# Pairing a minibinder with a coral Apple domain

A phenylalanine stands at the start of a strand in our target, followed by a lysine and a run of branched hydrophobic residues. That strand and its neighbouring loops form our site on an Apple domain-containing protein from Scleractinia, the stony corals.

The target sequence is: MVLTCRFPVLLTLCQMFSGLIAQHCSRQVSVYEMMLQRHIFKILIVETSNTLECLTACNDEKRCQSFNFVVSKNICEMNNRTKEARPEDFVLDSDRYYYGRVRNRVPLGSIPELPAESCKEIKASEGEQAVSGNYWFKSNLPKYAVLVHCDMKTEGKA

Our starting binder has 94 residues: MLEKRLEKLSPEKREAILQFARNLHEFLKQKKGSGYTIEIDLDEDDNYLEVTITFNGKKIEDPELTEENLLKAIGAPLKELGIDIIKIVVKQNQ

The two are predicted to dock like this:
Amino acid sequence: MVLTCRFPVLLTLCQMFSGLIAQHCSRQVSVYEMMLQRHIFKILIVETSNTLECLTACNDEKRCQSFNFVVSKNICEMNNRTKEARPEDFVLDSDRYYYGRVRNRVPLGSIPELPAESCKEIKASEGEQAVSGNYWFKSNLPKYAVLVHCDMKTEGKA
Amino acid sequence: MLEKRLEKLSPEKREAILQFARNLHEFLKQKKGSGYTIEIDLDEDDNYLEVTITFNGKKIEDPELTEENLLKAIGAPLKELGIDIIKIVVKQNQ
């Protein structure tokens, strides 16, 4: 709830609506002047200053976890991680907005096209909803994902 | 022969890829005006790019709009950083 309720206006709106709105208060995921570096897998150049094209493209891409919008250039940088998964790479950038994907985001490690690098990363990415089970992990040189069991009671053992 | 090696998607690599994207955009804008999109897919290690150019409507009839010419004109800074463009795909929407 912390990130999306930083602004008093957003908090007030959450208070005006029933538990459903309060339950979705954390869905506001745009962060001004921040970016997630090092996890970009696709760059889309849009014709106009229209973040809707970026949102649509991210929603149509199963690997998309978030994106950086480059304001001065109208460029979408789609990330295969969220800021929660890789906080060490979430940095200031005055020319970018960070947007976390909310609608139909594929959980990290749940498909082989979106492999994780550790159980801890999956727990960070998915939070309290992370469950113990088998997840897809990045393998070495073959460029193939492998299934690894994570025990989420202890923050995701690999 | 070995190009300068950088960390995975360092700021230097990122800016070079963005500058390539802008150069490609300006090139297409001068040739076609509008009605296209540019997507750049990076491999896991950010050393290979697949570039997809999609045109909406008007058919492309510029014989100089080839993968070889684009790489020659705007690809050199990427190569200096060890980034190869392994595929340029040109599509037409119906």

The binder lays its first strand alongside target Phe41 to Ile45, while its second helix covers the adjacent surface. Every structure and binding effect here, however plausible, is computed rather than measured. We compare each variant with the reference, the best design so far.

## 1. A16Q and I85L

Binder Ala16 sits in the second helix and Ile85 in a loop, neither steadily touching the target. Predicted affinity is essentially unchanged, so we keep the reference. The new residues make no steady contact either, which probably explains the indifference, although some contacts rearrange elsewhere.

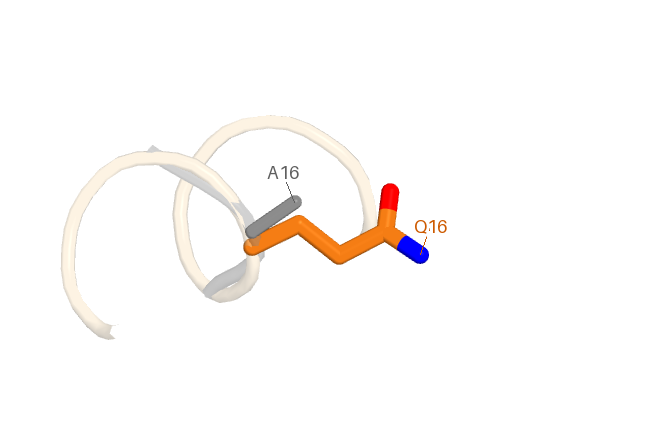
A16Q, with no target residue near enough to draw; close-ups show old side chains in gray, new ones in orange and target residues in blue. Here and below, any dashes link polar atoms that lie close in one sampled model; some don't hold up in repeat predictions, and the text doesn't count them.

## 2. Q19E and R22K

In the same helix, Gln19 has no steady partner, while Arg22 rests against target Lys73. Predicted binding is weaker, and no reliable pose emerges. Lysine retains a positive charge beside Lys73, but so did arginine, and the cause remains unclear.

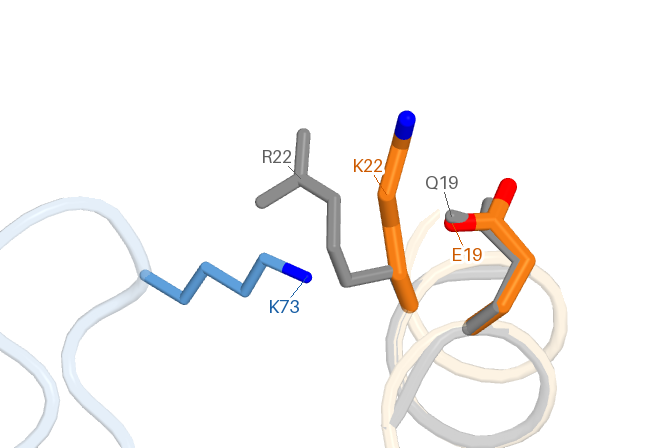
R22K and Q19E with target Lys73.

## 3. E7Q and K8N

These mutations neutralize two binder loop residues: Glu7, which forms a salt bridge with target Arg38, and Lys8, which lies near the like-charged target Lys138. The variant badly underperforms in silico and cannot be placed with confidence. Losing the bridge may outweigh any relief from repulsion, though we cannot separate the two effects.

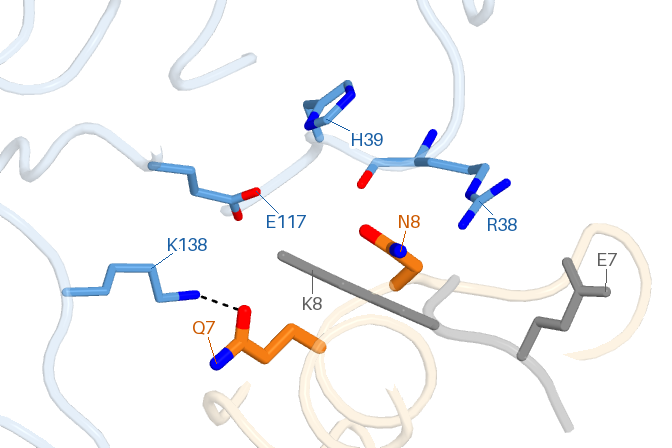
K8N and E7Q with target Arg38, His39, Glu117 and Lys138.

## 4. H25S and Y36W

Binder His25 packs against target Ile45 from the helix, and Tyr36, on the first strand, makes a backbone hydrogen bond to target Glu47. Predicted affinity is higher, and this becomes our reference.

Ser25 only grazes Ile45, while Trp36 covers target Ile45, Val46 and Glu47 and pairs backbone to backbone with Glu47. Binder Glu39 also gains a salt bridge to target Lys42. The broad indole may secure this end of the strand, with serine leaving it room, but either mutation could be responsible.

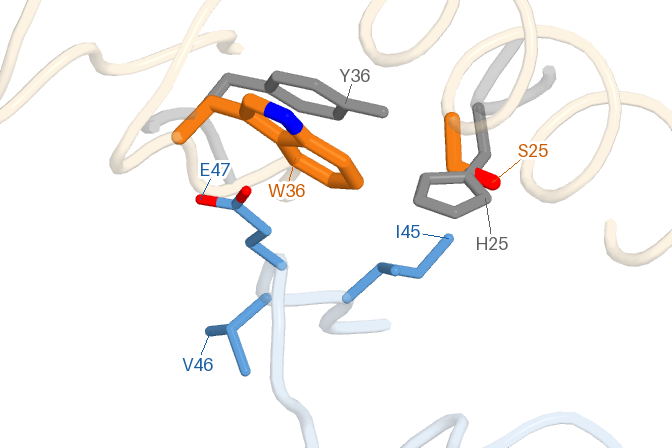
Y36W and H25S with target Ile45, Val46 and Glu47.

## 5. T37I and I38Y

On the binder strand, Thr37 touches target Val46, and Ile38 both packs against target Ile45 and pairs with its backbone. Predicted binding is much weaker, with no dependable pose. Tyrosine may fit poorly where the compact, branched isoleucine sat, although T37I could also contribute.

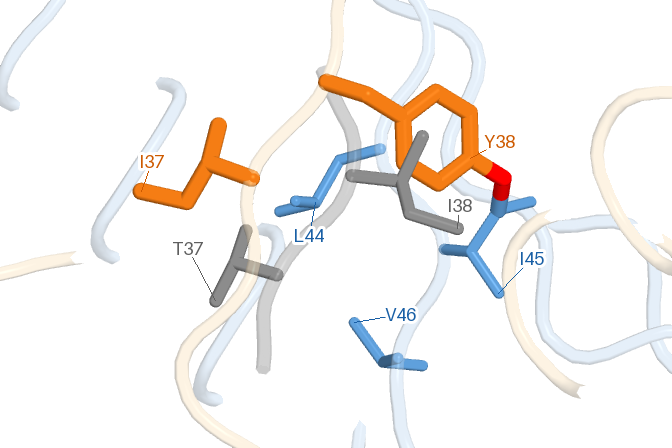
T37I and I38Y with target Leu44, Ile45 and Val46.

## 6. E7D and L42Q

Binder Glu7 now only brushes target Arg38. Leu42, at the strand's far end, packs against target Ile40 and Phe41 and shares backbone hydrogen bonds with Phe41. Predicted affinity is far lower.

The binder shifts, and Asp7 hydrogen-bonds to the backbone of target Arg38, His39 and Ile40. However, Gln42 scarcely reaches Phe41, and Trp36 loses its pairing with Glu47. A polar amide seems a poor substitute for leucine on this hydrophobic patch.

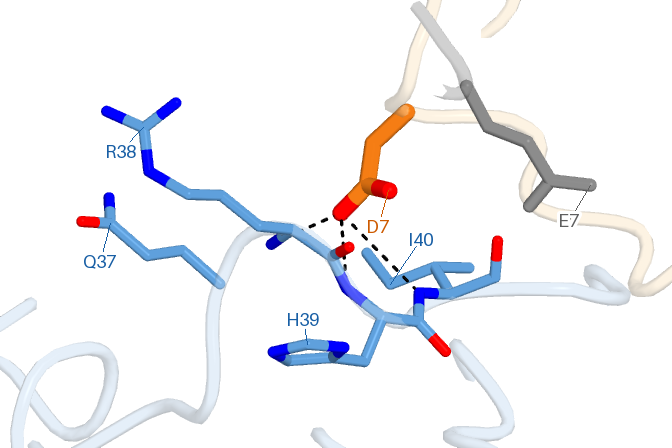
E7D with target Gln37, Arg38, His39 and Ile40, the old binder laid onto the new pose.

## 7. E39D and L42T

Binder Glu39 bridges to target Lys42 and leans on Leu44, while binder Leu42 covers target Ile40 and Phe41. In silico, the variant underperforms by a wide margin, leaving its pose uncertain. Both replacements are shorter, so the salt bridge and the hydrophobic packing may each fall out of reach.

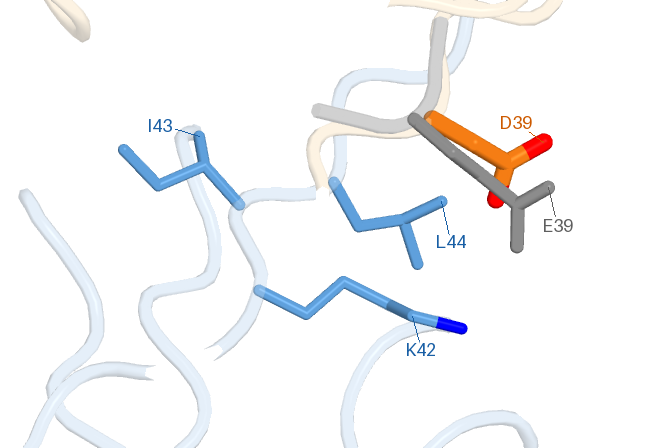
E39D with target Lys42, Ile43 and Leu44, the variant laid onto the reference pose.

## 8. T37I and I40Q

Binder Thr37 lies against target Val46, and binder Ile40 pairs with the backbone of target Ile43. Predicted affinity is much lower, and no convincing complex forms. Glutamine can make the same backbone bonds but favours a strand less than isoleucine does. T37I, shared with variant 5, is also a suspect.

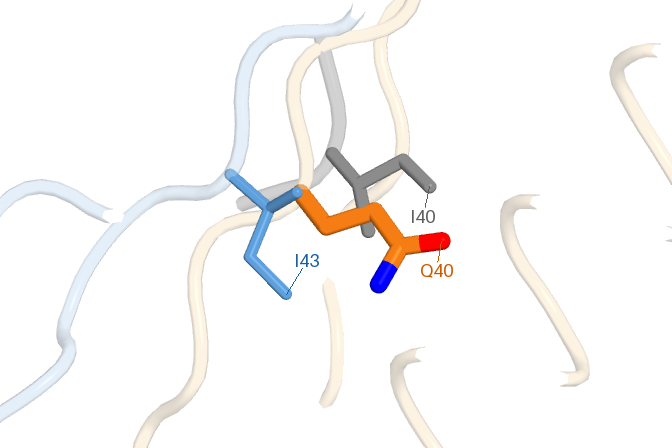
I40Q with target Ile43.

## 9. A21R and I38L

Binder Ala21, from the helix, and Ile38, from the strand, both pack against target Ile45. This variant has far weaker predicted binding and no trustworthy pose. Arginine may crowd a space suited to a methyl group, while leucine lacks the branching next to the backbone that suits isoleucine to strands.

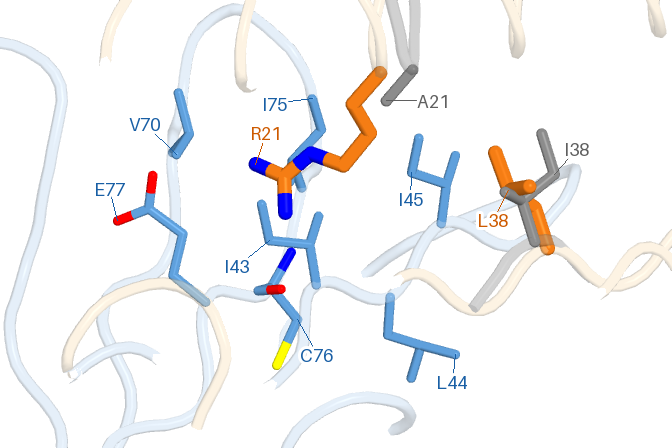
I38L and A21R with target residues including Ile43, Ile45 and Ile75, the variant laid onto the reference pose.

## 10. W36T and L42G

Here both ends of the binder strand change: Trp36 covers target Ile45 to Glu47, and Leu42 covers target Ile40 and Phe41. Predicted affinity is sharply lower, and the placement is unresolved. Glycine removes a side chain and loosens the backbone. All three replacements of Leu42 so far accompany large losses, suggesting that it matters, though none comes alone.

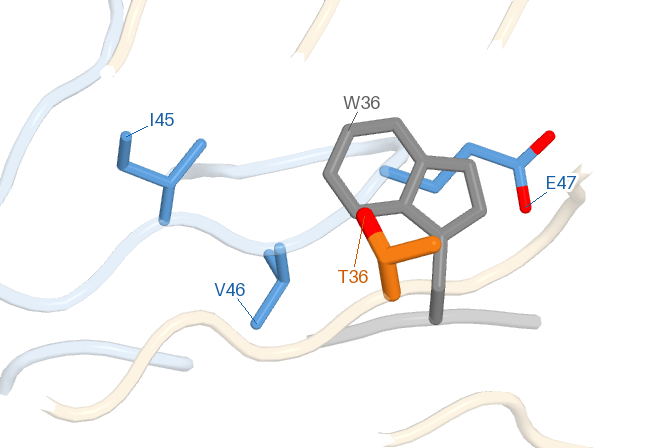
W36T with target Ile45, Val46 and Glu47, the variant laid onto the reference pose.

## 11. M1E and S34R

Binder Met1 has no steady target contact, and Ser34, in the loop before the strand, grazes target Glu47. The variant underperforms in silico. Glu1 finds no partner, and Arg34 forms a salt bridge with Glu47, while binder Glu39 loses its bridge to target Lys42. An exposed ion pair may add little, but the contacts do not clearly explain the decline.

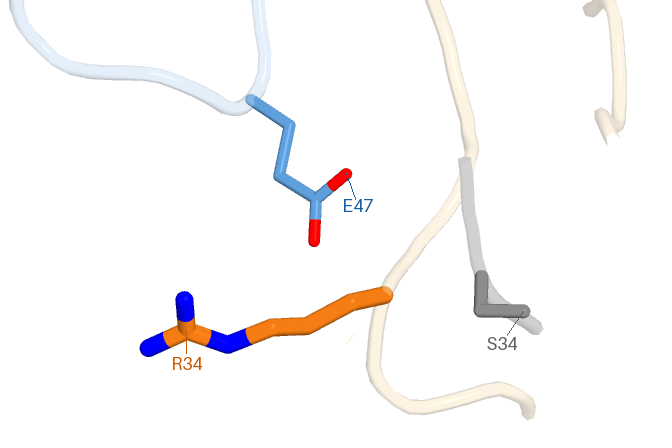
S34R with target Glu47.

## 12. R14E and R22S

On the binder helix, Arg14 touches target Met35 and sits near the like-charged Arg96, while Arg22 rests on target Lys73. Predicted binding is stronger, and we carry both mutations forward in a new reference.

Glu14 hydrogen-bonds to the backbone of target Arg38 and His39 and packs against Arg38 and Ile40. Ser22 hydrogen-bonds to Lys73. Binder Pro11 and Leu18 gain packing, though some is lost elsewhere. Removing two positive charges beside basic target residues plausibly lets the helix settle, but we cannot divide the credit.

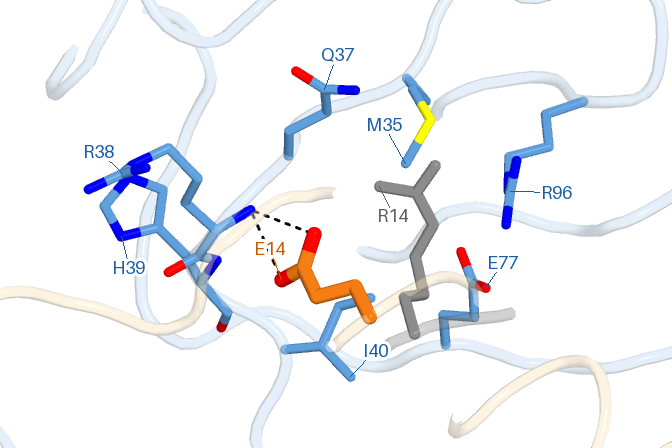
R14E with target residues including Met35, Arg38, His39, Ile40 and Arg96.

## 13. W36R and T37Y

Binder Trp36 packs on target Ile45 and Glu47 and pairs with the Glu47 backbone; Thr37 lightly touches target Leu44 to Val46. Predicted affinity is lower. Arg36 gains a salt bridge to Glu47, and Tyr37 packs on Leu44 and Val46. These gains apparently fail to offset losing the pairing at position 36 and some of binder Glu14's contacts.

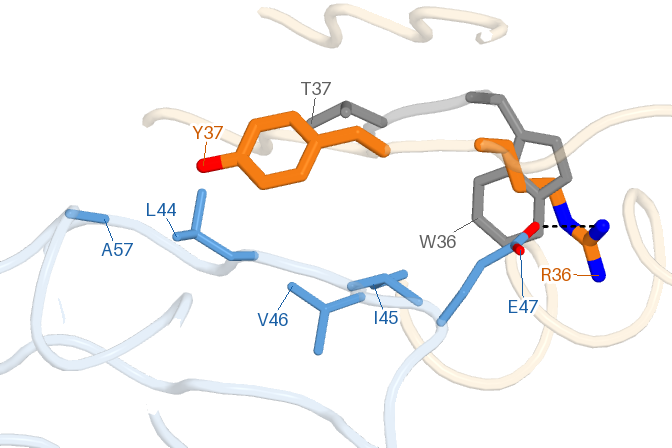
W36R and T37Y with target residues including Leu44, Ile45, Val46 and Glu47.

## 14. L9Q and W36N

Binder Leu9, in a loop, skims target Arg38 and Ile40, while Trp36 lies over target Ile45 and Glu47. Predicted binding holds about level, and the reference stays. Gln9 hydrogen-bonds to the Arg38 backbone, and Asn36 preserves the pairing with Glu47. The indole therefore looks dispensable, unless Gln9 is compensating.

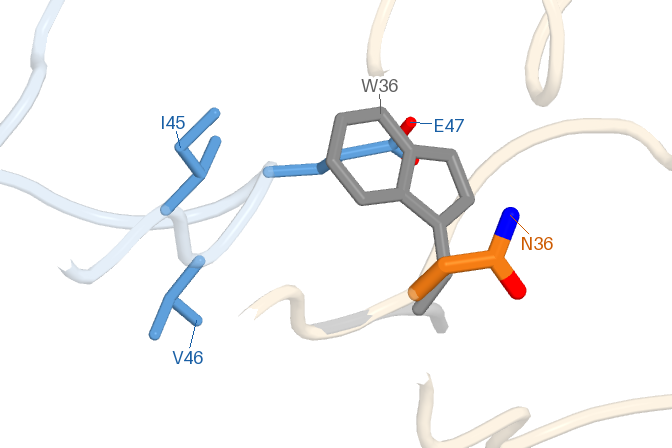
W36N with target Ile45, Val46 and Glu47.

## 15. L9E and A21P

Binder Leu9 brushes target Arg38 and Ile40, and Ala21 now only grazes target Ile43, Ile45 and Ile75. We see weaker predicted binding. Glu9 finds no steady partner. Pro21 packs on Ile43 and Ile45, but binder Pro11 and Glu14 lose packing against the target loop. Proline cannot donate a helical hydrogen bond, so it may distort the helix carrying them.

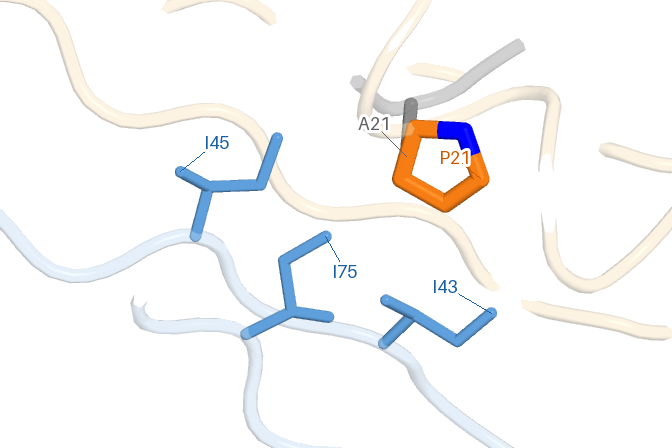
A21P with target Ile43, Ile45 and Ile75.

## 16. S34K and W36I

Binder Ser34 is at the fringe of target Glu47, and Trp36 packs on both Glu47 and Ile45. In silico, the variant roughly ties with the reference, which we retain. Lys34 and Ile36 make only glancing contacts, and the backbone pairing with Glu47 fades. This end of the interface appears fairly forgiving.

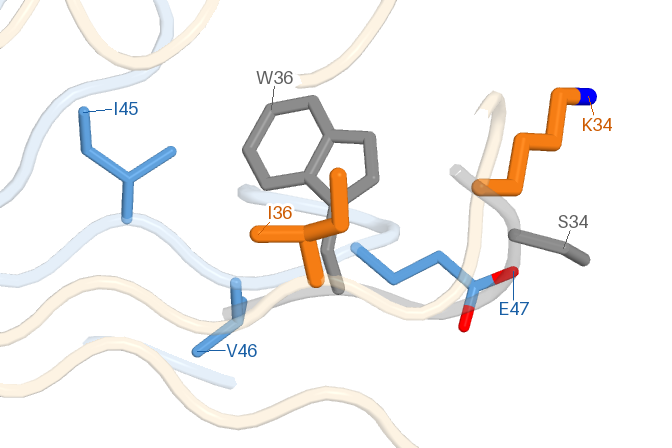
W36I and S34K with target Ile45, Val46 and Glu47.

## 17. E14S and I38R

Binder Glu14 holds the backbone of target Arg38 and His39, while binder Ile38 pairs with and packs on target Ile45. Predicted affinity is far lower, without a credible pose. Serine is probably too short to reach the loop, and arginine would put a charge against a hydrophobic side chain.

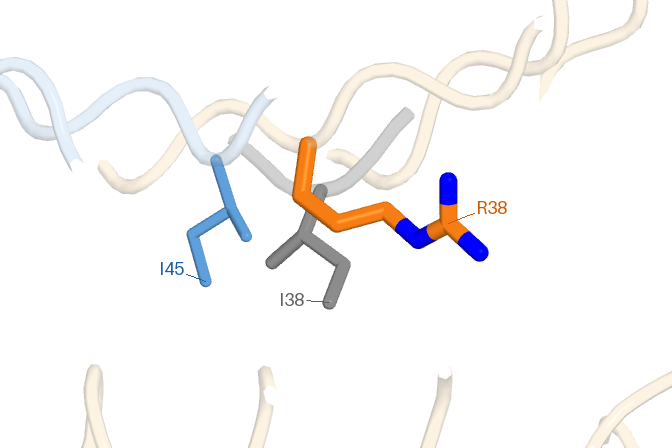
Binder I38R with target Ile45.

## 18. S34L and D45L

In the loops flanking the binder strand, Ser34 skims target Glu47 and Asp45 rests on target Pro142. Predicted binding barely changes, so the reference stands. The leucines make much the same contacts, suggesting that extra hydrophobicity offers little at these edges.

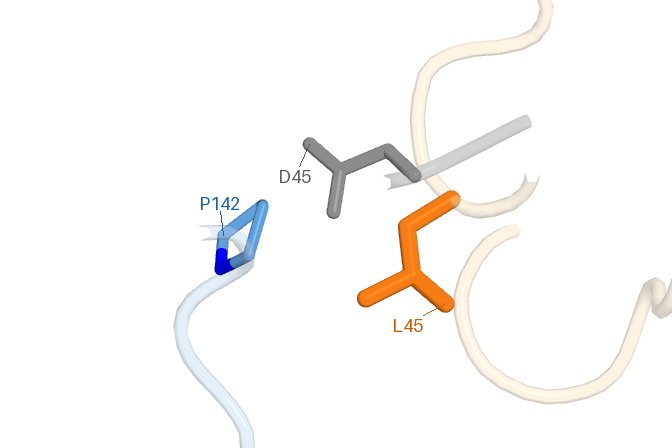
D45L with target Pro142.

## What this target wants from a binder

The best design is variant 12, which carries R14E, R22S, H25S and Y36W. It has a confidently modelled interface and far outperforms the start in silico.

Its sequence is: MLEKRLEKLSPEKEEAILQFASNLSEFLKQKKGSGWTIEIDLDEDDNYLEVTITFNGKKIEDPELTEENLLKAIGAPLKELGIDIIKIVVKQNQ

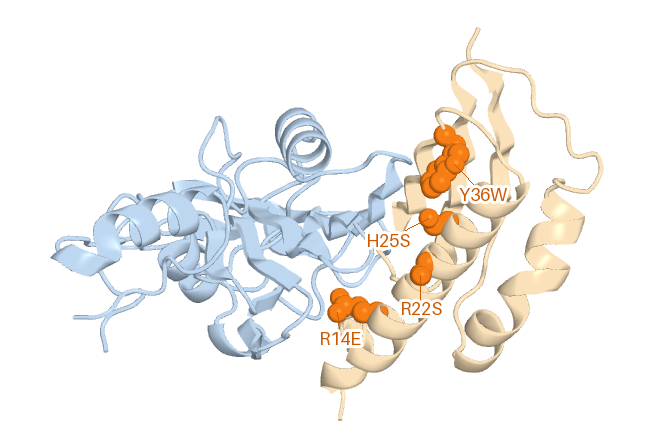
The final complex, target in pale blue and binder in pale orange, with side chains that differ from the start as orange spheres.

The predictions favour a strand in which binder Ile38, Ile40 and Leu42 pair with target Ile45, Ile43 and Phe41. Keep these side chains hydrophobic and branched, since every variant replacing one has much weaker predicted binding, even with leucine at 38. Because mutations come in pairs, individual roles remain inferences. Tryptophan fits position 36, although asparagine and isoleucine appear tolerable.

Along the helix, the predictions favour glutamate at 14 for the backbone of target Arg38 and His39, leucine at 18 against target Val70 and Ile75, and serine at 22 beside target Lys73. Small residues suit 21 and 25. Binder Glu15, Asp41 and Asp43 complement target Arg96, Lys42 and Lys143.

The models argue against positive charge facing the target's basic residues, proline or bulk at 21, and neutralizing binder Glu7 and Lys8 together. Neither variant that adds a salt bridge to target Glu47 improves predicted affinity, so preserving the central strand pairing looks like the better investment.